Interviewer: The target is a bacterial GIY-YIG domain-containing protein: MKSKKTAANKSWVVYLLRCNDNSIYTGCTNDIEKRLIAHSKGTASKYTRAKRPVKLLKISRHMNRKEAMRLEIEIKKMPKEKKIVALG

The starting antibody Fv is: VH: QVHLVQSGAEVKEPGSSVTVSCKASGGDFRTYVISWVRQAPGQGLEWMGGIILIFGKATSAQRFQGRVTFTADESTTTVYMDLSSLRSDDTAVYYCARGDIFIYLGSGTIAVSAFVSWGQGTLVTVSS VL: EIVMTQSPATLSLSSGERATLSCRASRSVGTSLAWYQQKPGQAPRLLIYDASRLATGFSARFAGSGSGTEFTLTISSLQSEDSAIYYCQQYLNFPSLTFGQGTKVEIK

Predicted structure:
Amino acid sequence: MKSKKTAANKSWVVYLLRCNDNSIYTGCTNDIEKRLIAHSKGTASKYTRAKRPVKLLKISRHMNRKEAMRLEIEIKKMPKEKKIVALG
Amino acid sequence: QVHLVQSGAEVKEPGSSVTVSCKASGGDFRTYVISWVRQAPGQGLEWMGGIILIFGKATSAQRFQGRVTFTADESTTTVYMDLSSLRSDDTAVYYCARGDIFIYLGSGTIAVSAFVSWGQGTLVTVSS
Amino acid sequence: EIVMTQSPATLSLSSGERATLSCRASRSVGTSLAWYQQKPGQAPRLLIYDASRLATGFSARFAGSGSGTEFTLTISSLQSEDSAIYYCQQYLNFPSLTFGQGTKVEIK
């Protein structure tokens, strides 16, 4: 199990949501369905709880957790217009 | 910006099967919900079902259950509709159409938008 | 299943007249209601979404209104290029999506 997890540890994605005020939320997850449902319940993020409705704009290729967290941080620093292109 | 390009027209015998392809370009394929809508000659639009690509979940309208299958190939950004046991009243133009995924706080579910992009349509003729 | 009923079946008007198309849902769909325009030999085009929001590329002559079970599409000054079939469609909960039977608008 551990060796299989390590070898296949490209289960993480970075995703973008467009919020009601036209801002972009950046997140990462290893389970996009569960994460989107958490957003719909208001248990995923204080930022998205304040903004409604929320559209799924973009999702990255799969990567490992460390890569996803790094990319998420980089994208959060970007101007709105650059975020969509960055996930490429 | 998002373009949906469908496979060409087909002529089929009763009792056979058809596969219609729908290639998406210009956006993020995994964020789409691809539906299939058909239109018999001189008739209205009929939703057949679709697939939520990020979840890999397909569903069909009740009247097509058991005869239609929706699949996707992420590497080619293509969705497929397979319709089996064809009969003459399956003669129609078949469209693929794209909706987007939305999240409404408090719902606990995933919402899908109206169809913002449409393929050009594929005529399937089932000879009598 | 939510049945969508459109009226009239055909609306034949002179250029410049106001067209009013109706769409009724068998139960409430909130504002999850779209209108599509379809010209002969073409795929449908999204015209109105969320009951009242105009899609990109359409004139403000088109206006959608309503919520719940009763919806209206209005064309304020009918132009020759507006001759088409118009379909309403509910999308309250995927995978339960249904279309109305269509209203043909033609210019006399």

Every effect on binding here is a computed judgment of a predicted structure, not a measurement.

Numbering sequentially along each chain, what is the expected outcome of the first step, heavy-chain F102→W/A111→K?

Designer: Probably diminished binding. In CDR-H3, F102 rests against target K55, and the larger tryptophan also reaches target V54. Position 111 makes no lasting contact either way. However, heavy-chain I103 loses target L17 and L36, and heavy-chain S107 loses its backbone hydrogen bond to target S40. The loop may sit less well, though neither replacement can be singled out. The starting design remains the template, the best so far.

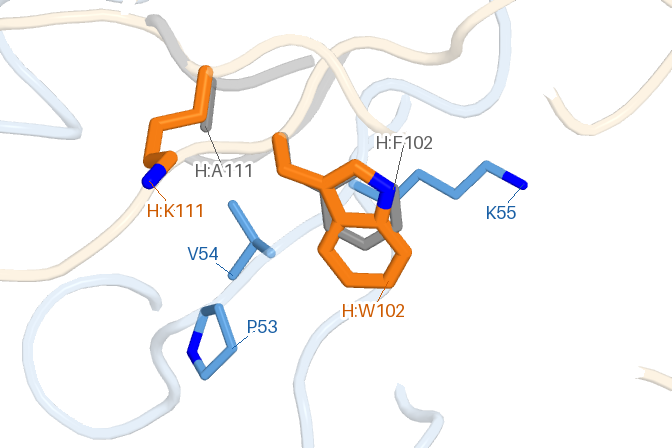
Heavy-chain F102→W/A111→K by target P53, V54 and K55, with old side chains gray, new ones orange and target residues blue. Here and below, any dashes link polar atoms that lie close in one sampled model; a bond that most other predictions lack is treated as absent in the text.

Interviewer: Is the heavy-chain D100→N/G108→F variant a stronger binder than the template, or a weaker one?

Designer: A far weaker one, as modelled, with no reliable bound arrangement. D100 forms a salt bridge with target K55, which neutral asparagine cannot keep. G108 only grazes target I37, S40 and K41, where a bulky ring might not fit. Either could be responsible, and both are discarded.

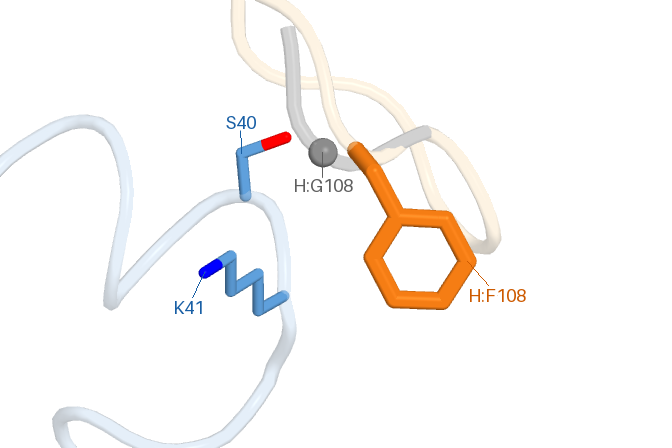
Heavy-chain G108→F beside target S40 and K41.

Interviewer: Assume heavy-chain L105→P is introduced. Is binding predicted to drop?

Designer: No, it is predicted to stay level. Leucine lies against target R49 and R52, while proline keeps only R52. Proline's stiffer backbone may offset the lost contact. The template is unchanged.

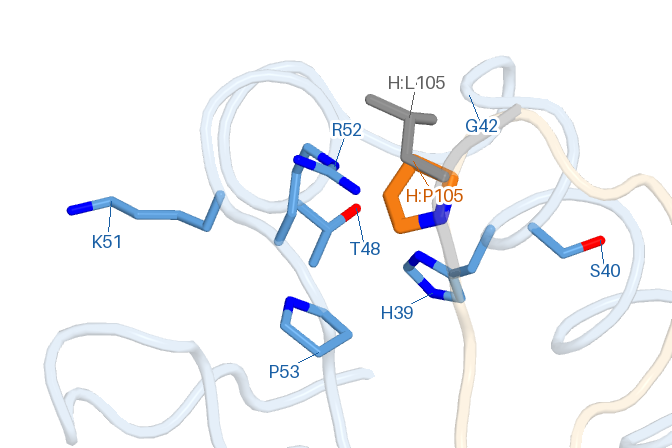
Heavy-chain L105→P with target H39, S40, T48, R52 and their neighbours.

Interviewer: True or false: heavy-chain D28→S/F102→Y would outperform the template.

Designer: False, a tie is predicted. In CDR-H1, serine keeps the aspartate's contact with target K58 but loses its hydrogen bond to the target I59 backbone. Tyrosine at 102 touches target V54 as well as K55. The effects may cancel or both be small. Neither is kept.

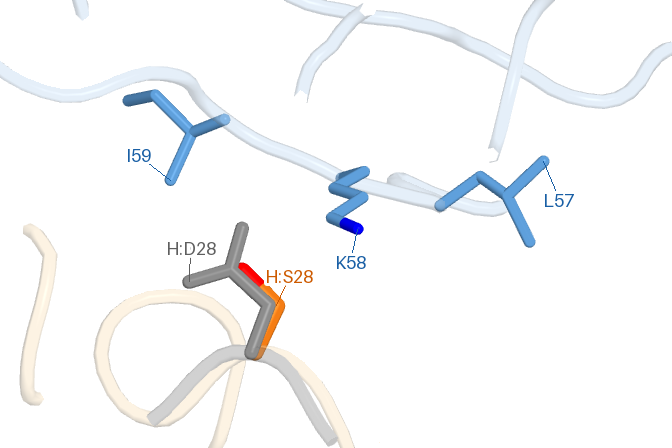
Heavy-chain D28→S near target L57, K58 and I59.

Interviewer: Is heavy-chain F102→W/L105→P an upgrade or a downgrade?

Designer: A predicted upgrade, and the new template. Where phenylalanine meets only target K55, tryptophan spreads across the strand's V54 and K55 and the adjoining P53. Proline retains the leucine's contacts with target R49 and R52 and adds a hydrogen bond from its backbone to R52, although heavy-chain I103 loses target L17. Since proline alone makes no difference, the broad ring probably matters, perhaps in partnership with it.

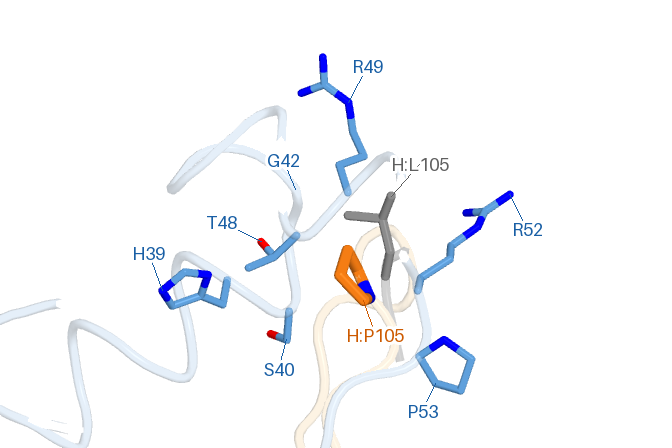
Heavy-chain L105→P with target T48, R49, R52, P53 and their neighbours.

Interviewer: Is heavy-chain K57→N/W102→F expected to enhance or reduce affinity?

Designer: It is expected to reduce it. In CDR-H2, K57 forms a salt bridge with target E33, whereas asparagine finds no stable partner. Phenylalanine at 102 gives up target P53 and V54, keeping just K55. Both positions lose something, so this step cannot separate them. The template stands.

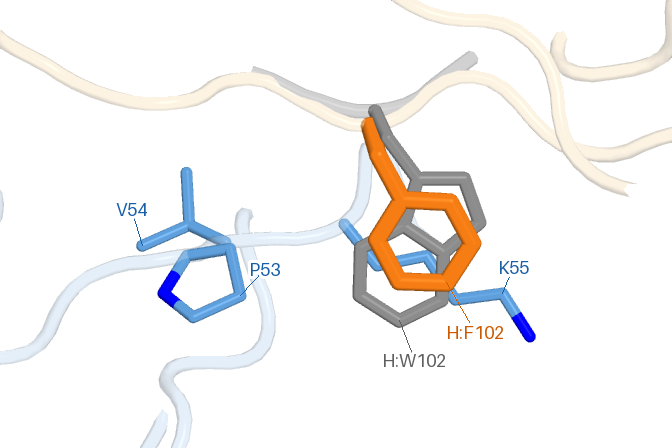
Heavy-chain W102→F against target P53, V54 and K55.

Interviewer: What is the expected outcome of heavy-chain K57→T alone?

Designer: Probably unchanged binding. Threonine also loses the salt bridge to target E33 and makes no lasting contact in its place. The bridge therefore seems dispensable, as charge pairs exposed to water often are. That points toward W102→F as the previous step's problem, though threonine is not asparagine. The template keeps K57.

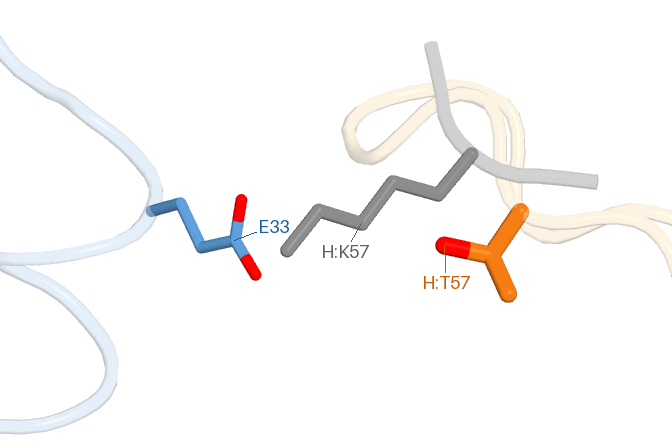
Heavy-chain K57→T near target E33.

Interviewer: Does heavy-chain I54→V make a stronger binder or a weaker one?

Designer: A stronger one, by prediction, and it is carried forward. This CDR-H2 isoleucine sits against target I32 and I59. Valine keeps I32 and trades I59 for L56. It is still hydrophobic but a carbon smaller, so it may nestle better into this nonpolar patch between helix and strand.

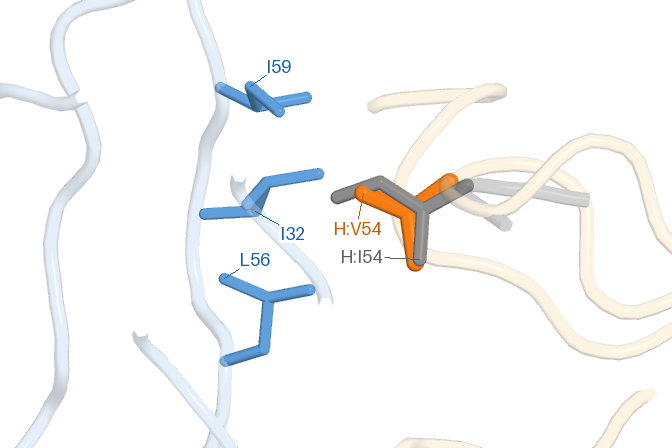
Heavy-chain I54→V among target I32, L56 and I59.

Interviewer: With heavy-chain I103→T/I110→V, is binding predicted to drop?

Designer: Yes, it is predicted to drop. Threonine retains the isoleucine's contacts with target L36, H39, S40 and V54, including the backbone hydrogen bond to V54, but brings a hydroxyl into a partly greasy site. Valine at 110 keeps target L36 and loses I37. The loop's hydrogen bonds to target S40 rearrange, and heavy-chain P105 loses target R49 and its bond to R52. Poorer hydrophobic filling is a plausible cause, and both isoleucines stay.

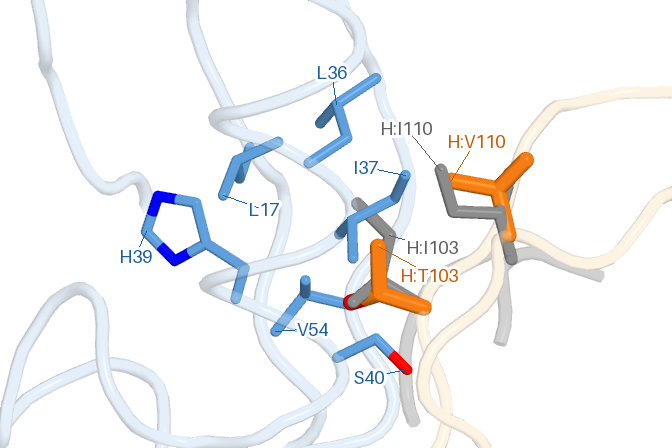
Heavy-chain I103→T/I110→V with target L17, L36, I37, H39, S40 and V54.

Interviewer: True or false: heavy-chain V54→T/Y104→A would beat the template.

Designer: False, it is expected to underperform. Threonine touches target I32 and L56 as valine does, but is more polar. Alanine loses the tyrosine's contact with target P53, while its backbone gains a hydrogen bond to target S40. Heavy-chain P105 again loses target R49 and its R52 bond, and heavy-chain S107 its backbone bond to S40. The added polarity or the missing ring could be to blame, and neither replacement is kept.

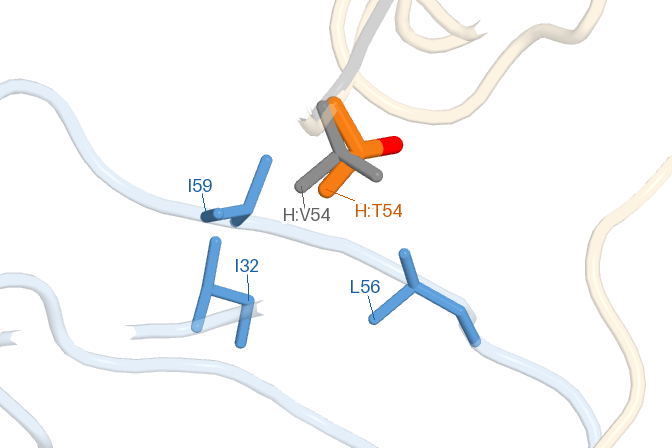
Heavy-chain V54→T among target I32, L56 and I59.

Interviewer: Is heavy-chain V116→L an upgrade or a downgrade?

Designer: Neither, the prediction is a sideways move. This position near the end of CDR-H3 has no sustained target contact with either residue, so a conservative swap presumably has little to alter. Valine stays.

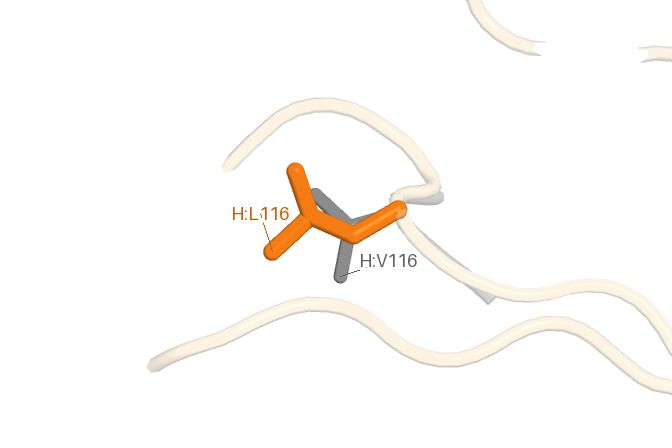
Heavy-chain V116→L, with no target residue close enough to draw.

Interviewer: Should heavy-chain W102→F/I110→V enhance or reduce affinity?

Designer: A reduction is expected, so the template holds. Phenylalanine again surrenders target P53 and V54, while valine this time keeps both of the isoleucine's partners, target L36 and I37. Elsewhere, heavy-chain I103 regains target L17, and heavy-chain R30 loses its hydrogen bond to the target I59 backbone. The result fits a preference for tryptophan, without clearing the valine.

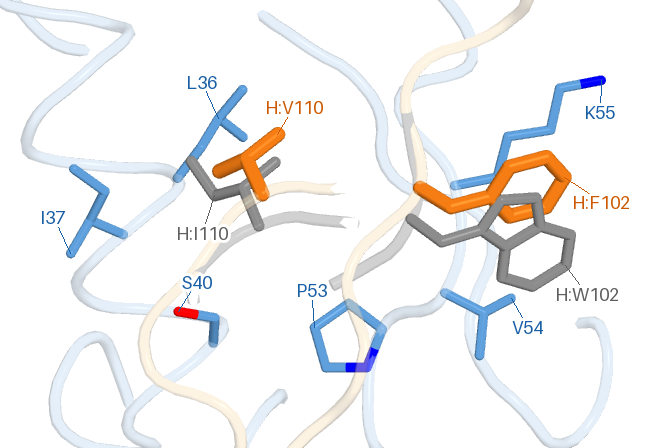
Heavy-chain W102→F/I110→V with target L36, I37, S40, P53, V54 and K55.

Interviewer: What outcome do you expect from heavy-chain I101→Q?

Designer: Probably greatly diminished binding. Like isoleucine, glutamine touches target L56 and pairs with it backbone to backbone. Farther along the loop, though, heavy-chain P105 loses target R49 and its R52 bond, and heavy-chain S107 loses its backbone bond to target S40. Isoleucine is hydrophobic and favors an extended backbone, so I infer that it suits L56 and steadies the loop better than a flexible, polar side chain. I101 stays.

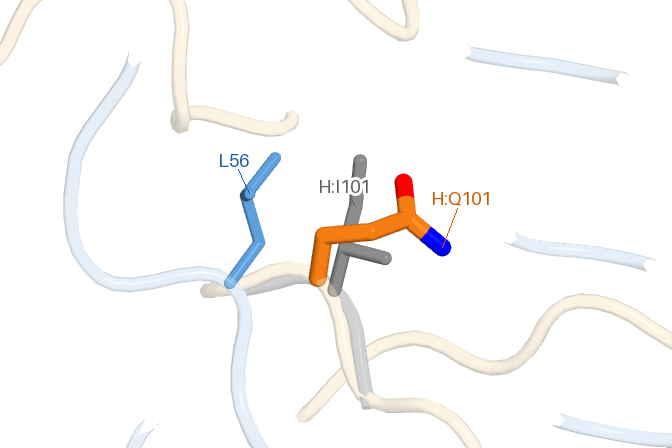
Heavy-chain I101→Q beside target L56.

Interviewer: Is heavy-chain R30→S/A111→K stronger or weaker than the template?

Designer: It is predicted to be stronger, and becomes the template. In CDR-H1, arginine leans on target I59 and hydrogen-bonds to the backbone of target I59 and S60, whereas serine merely brushes I59. Neither alanine nor lysine at 111 engages the target consistently. The contacts do not explain the gain, and neither replacement can take sole credit.

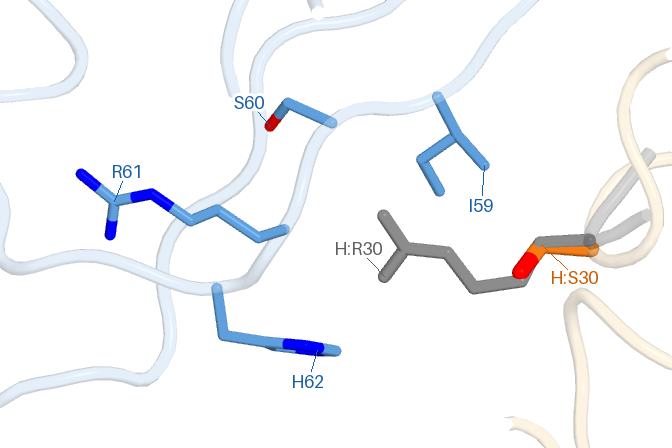
Heavy-chain R30→S near target I59, S60, R61 and H62.

Interviewer: Suppose heavy-chain P105→Q is introduced. Is binding predicted to drop?

Designer: Yes, a drop is predicted. Proline now fits against target T48, R49 and R52, with a backbone hydrogen bond to R52. Glutamine retains only the contact with R52, without the bond. Backbone bonds to target S40 shift from heavy-chain S107 and G108 to Y104 and T109. Since leucine earlier ties with proline, nonpolar character may matter here as much as rigidity. P105 stays.

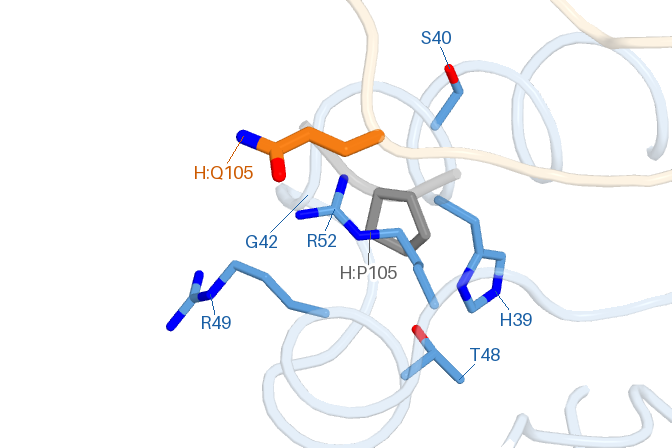
Heavy-chain P105→Q with target H39, S40, G42, T48, R49 and R52.

Interviewer: True or false: heavy-chain D28→E/T31→I would outperform the template.

Designer: False, they are expected to tie. D28 now forms a salt bridge with target K58, and glutamate preserves it. Isoleucine at 31 adds target L57 and I59 to the threonine's L56 and K58. Touching more of the strand brings no evident net benefit, so neither is adopted.

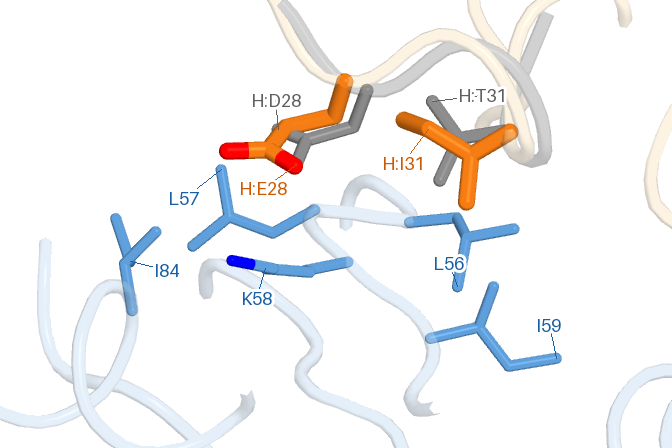
Heavy-chain D28→E/T31→I with target L56, L57, K58, I59 and I84.

Interviewer: Is heavy-chain V54→I/I103→L an upgrade or a downgrade?

Designer: A predicted downgrade, so both are dropped. Isoleucine at 54 swaps target L56 back for I59, undoing an earlier gain. Leucine at 103 keeps target L36, H39 and the backbone pairing with target V54, gaining L17 but losing S40. Heavy-chain T109 picks up a backbone hydrogen bond to target S40. The reversal at 54 could account for the decline, which leaves leucine's own effect uncertain.

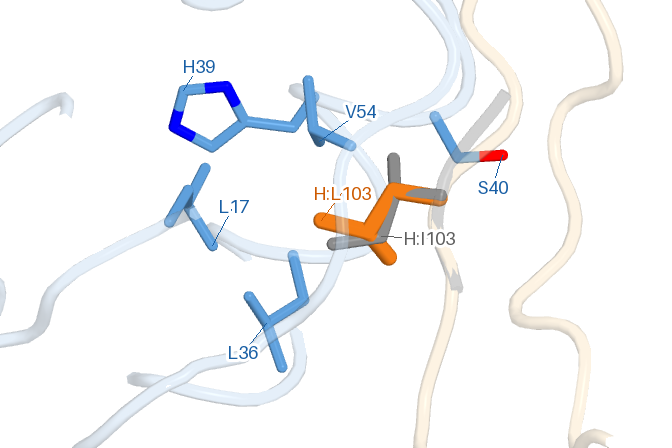
Heavy-chain I103→L with target L17, L36, H39, S40 and V54.

Interviewer: Which design is best overall?

Designer: The one carrying heavy-chain R30→S/I54→V/F102→W/L105→P/A111→K. It is predicted to bind far better than the start, with a confidently modelled interface.

Its sequence is: VH: QVHLVQSGAEVKEPGSSVTVSCKASGGDFSTYVISWVRQAPGQGLEWMGGIILVFGKATSAQRFQGRVTFTADESTTTVYMDLSSLRSDDTAVYYCARGDIWIYPGSGTIKVSAFVSWGQGTLVTVSS VL: EIVMTQSPATLSLSSGERATLSCRASRSVGTSLAWYQQKPGQAPRLLIYDASRLATGFSARFAGSGSGTEFTLTISSLQSEDSAIYYCQQYLNFPSLTFGQGTKVEIK

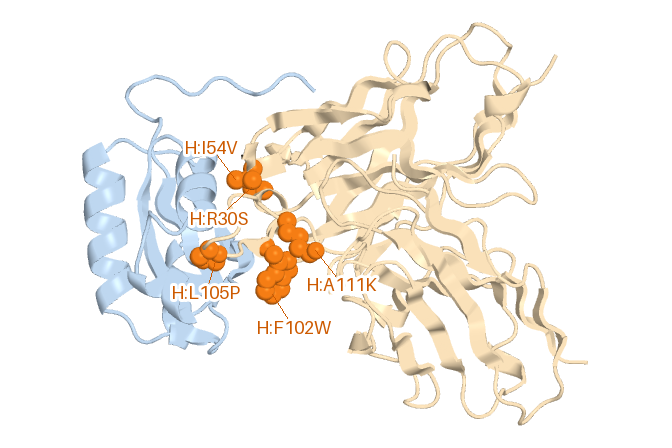
The whole final complex, with the target pale blue, the binder pale orange and side chains that differ from the start as orange spheres.

Interviewer: What does this target want from a binder?

Designer: The predictions favor an interface carried by the heavy chain, chiefly CDR-H3. Heavy-chain I101 and I103 pair backbone to backbone with target L56 and V54, while heavy-chain G106, S107 and G108 bond to the backbone of target S40. Around that support, they favor hydrophobic side chains on the heavy chain: isoleucine at 101, a broad tryptophan at 102 over target P53 to K55, proline at 105 against target T48, R49 and R52, and a compact valine at 54 against target I32 and L56.

Heavy-chain D100, I103, Y104, G108 and I110 look worth keeping, though that evidence comes only from paired replacements. Heavy-chain F55 lies against target E33 and L36 but is untested. There appears to be more freedom at heavy-chain 28, 31, 57 and 116, and the arginine at 30 is not required.

The predictions argue against glutamine at heavy-chain 101 or 105, returning to phenylalanine at 102, and removing the charge at 100 while adding bulk at 108. Extra contacts alone do not ensure better predicted binding, and several weaker variants share a disturbed CDR-H3 hold on target S40 and R52.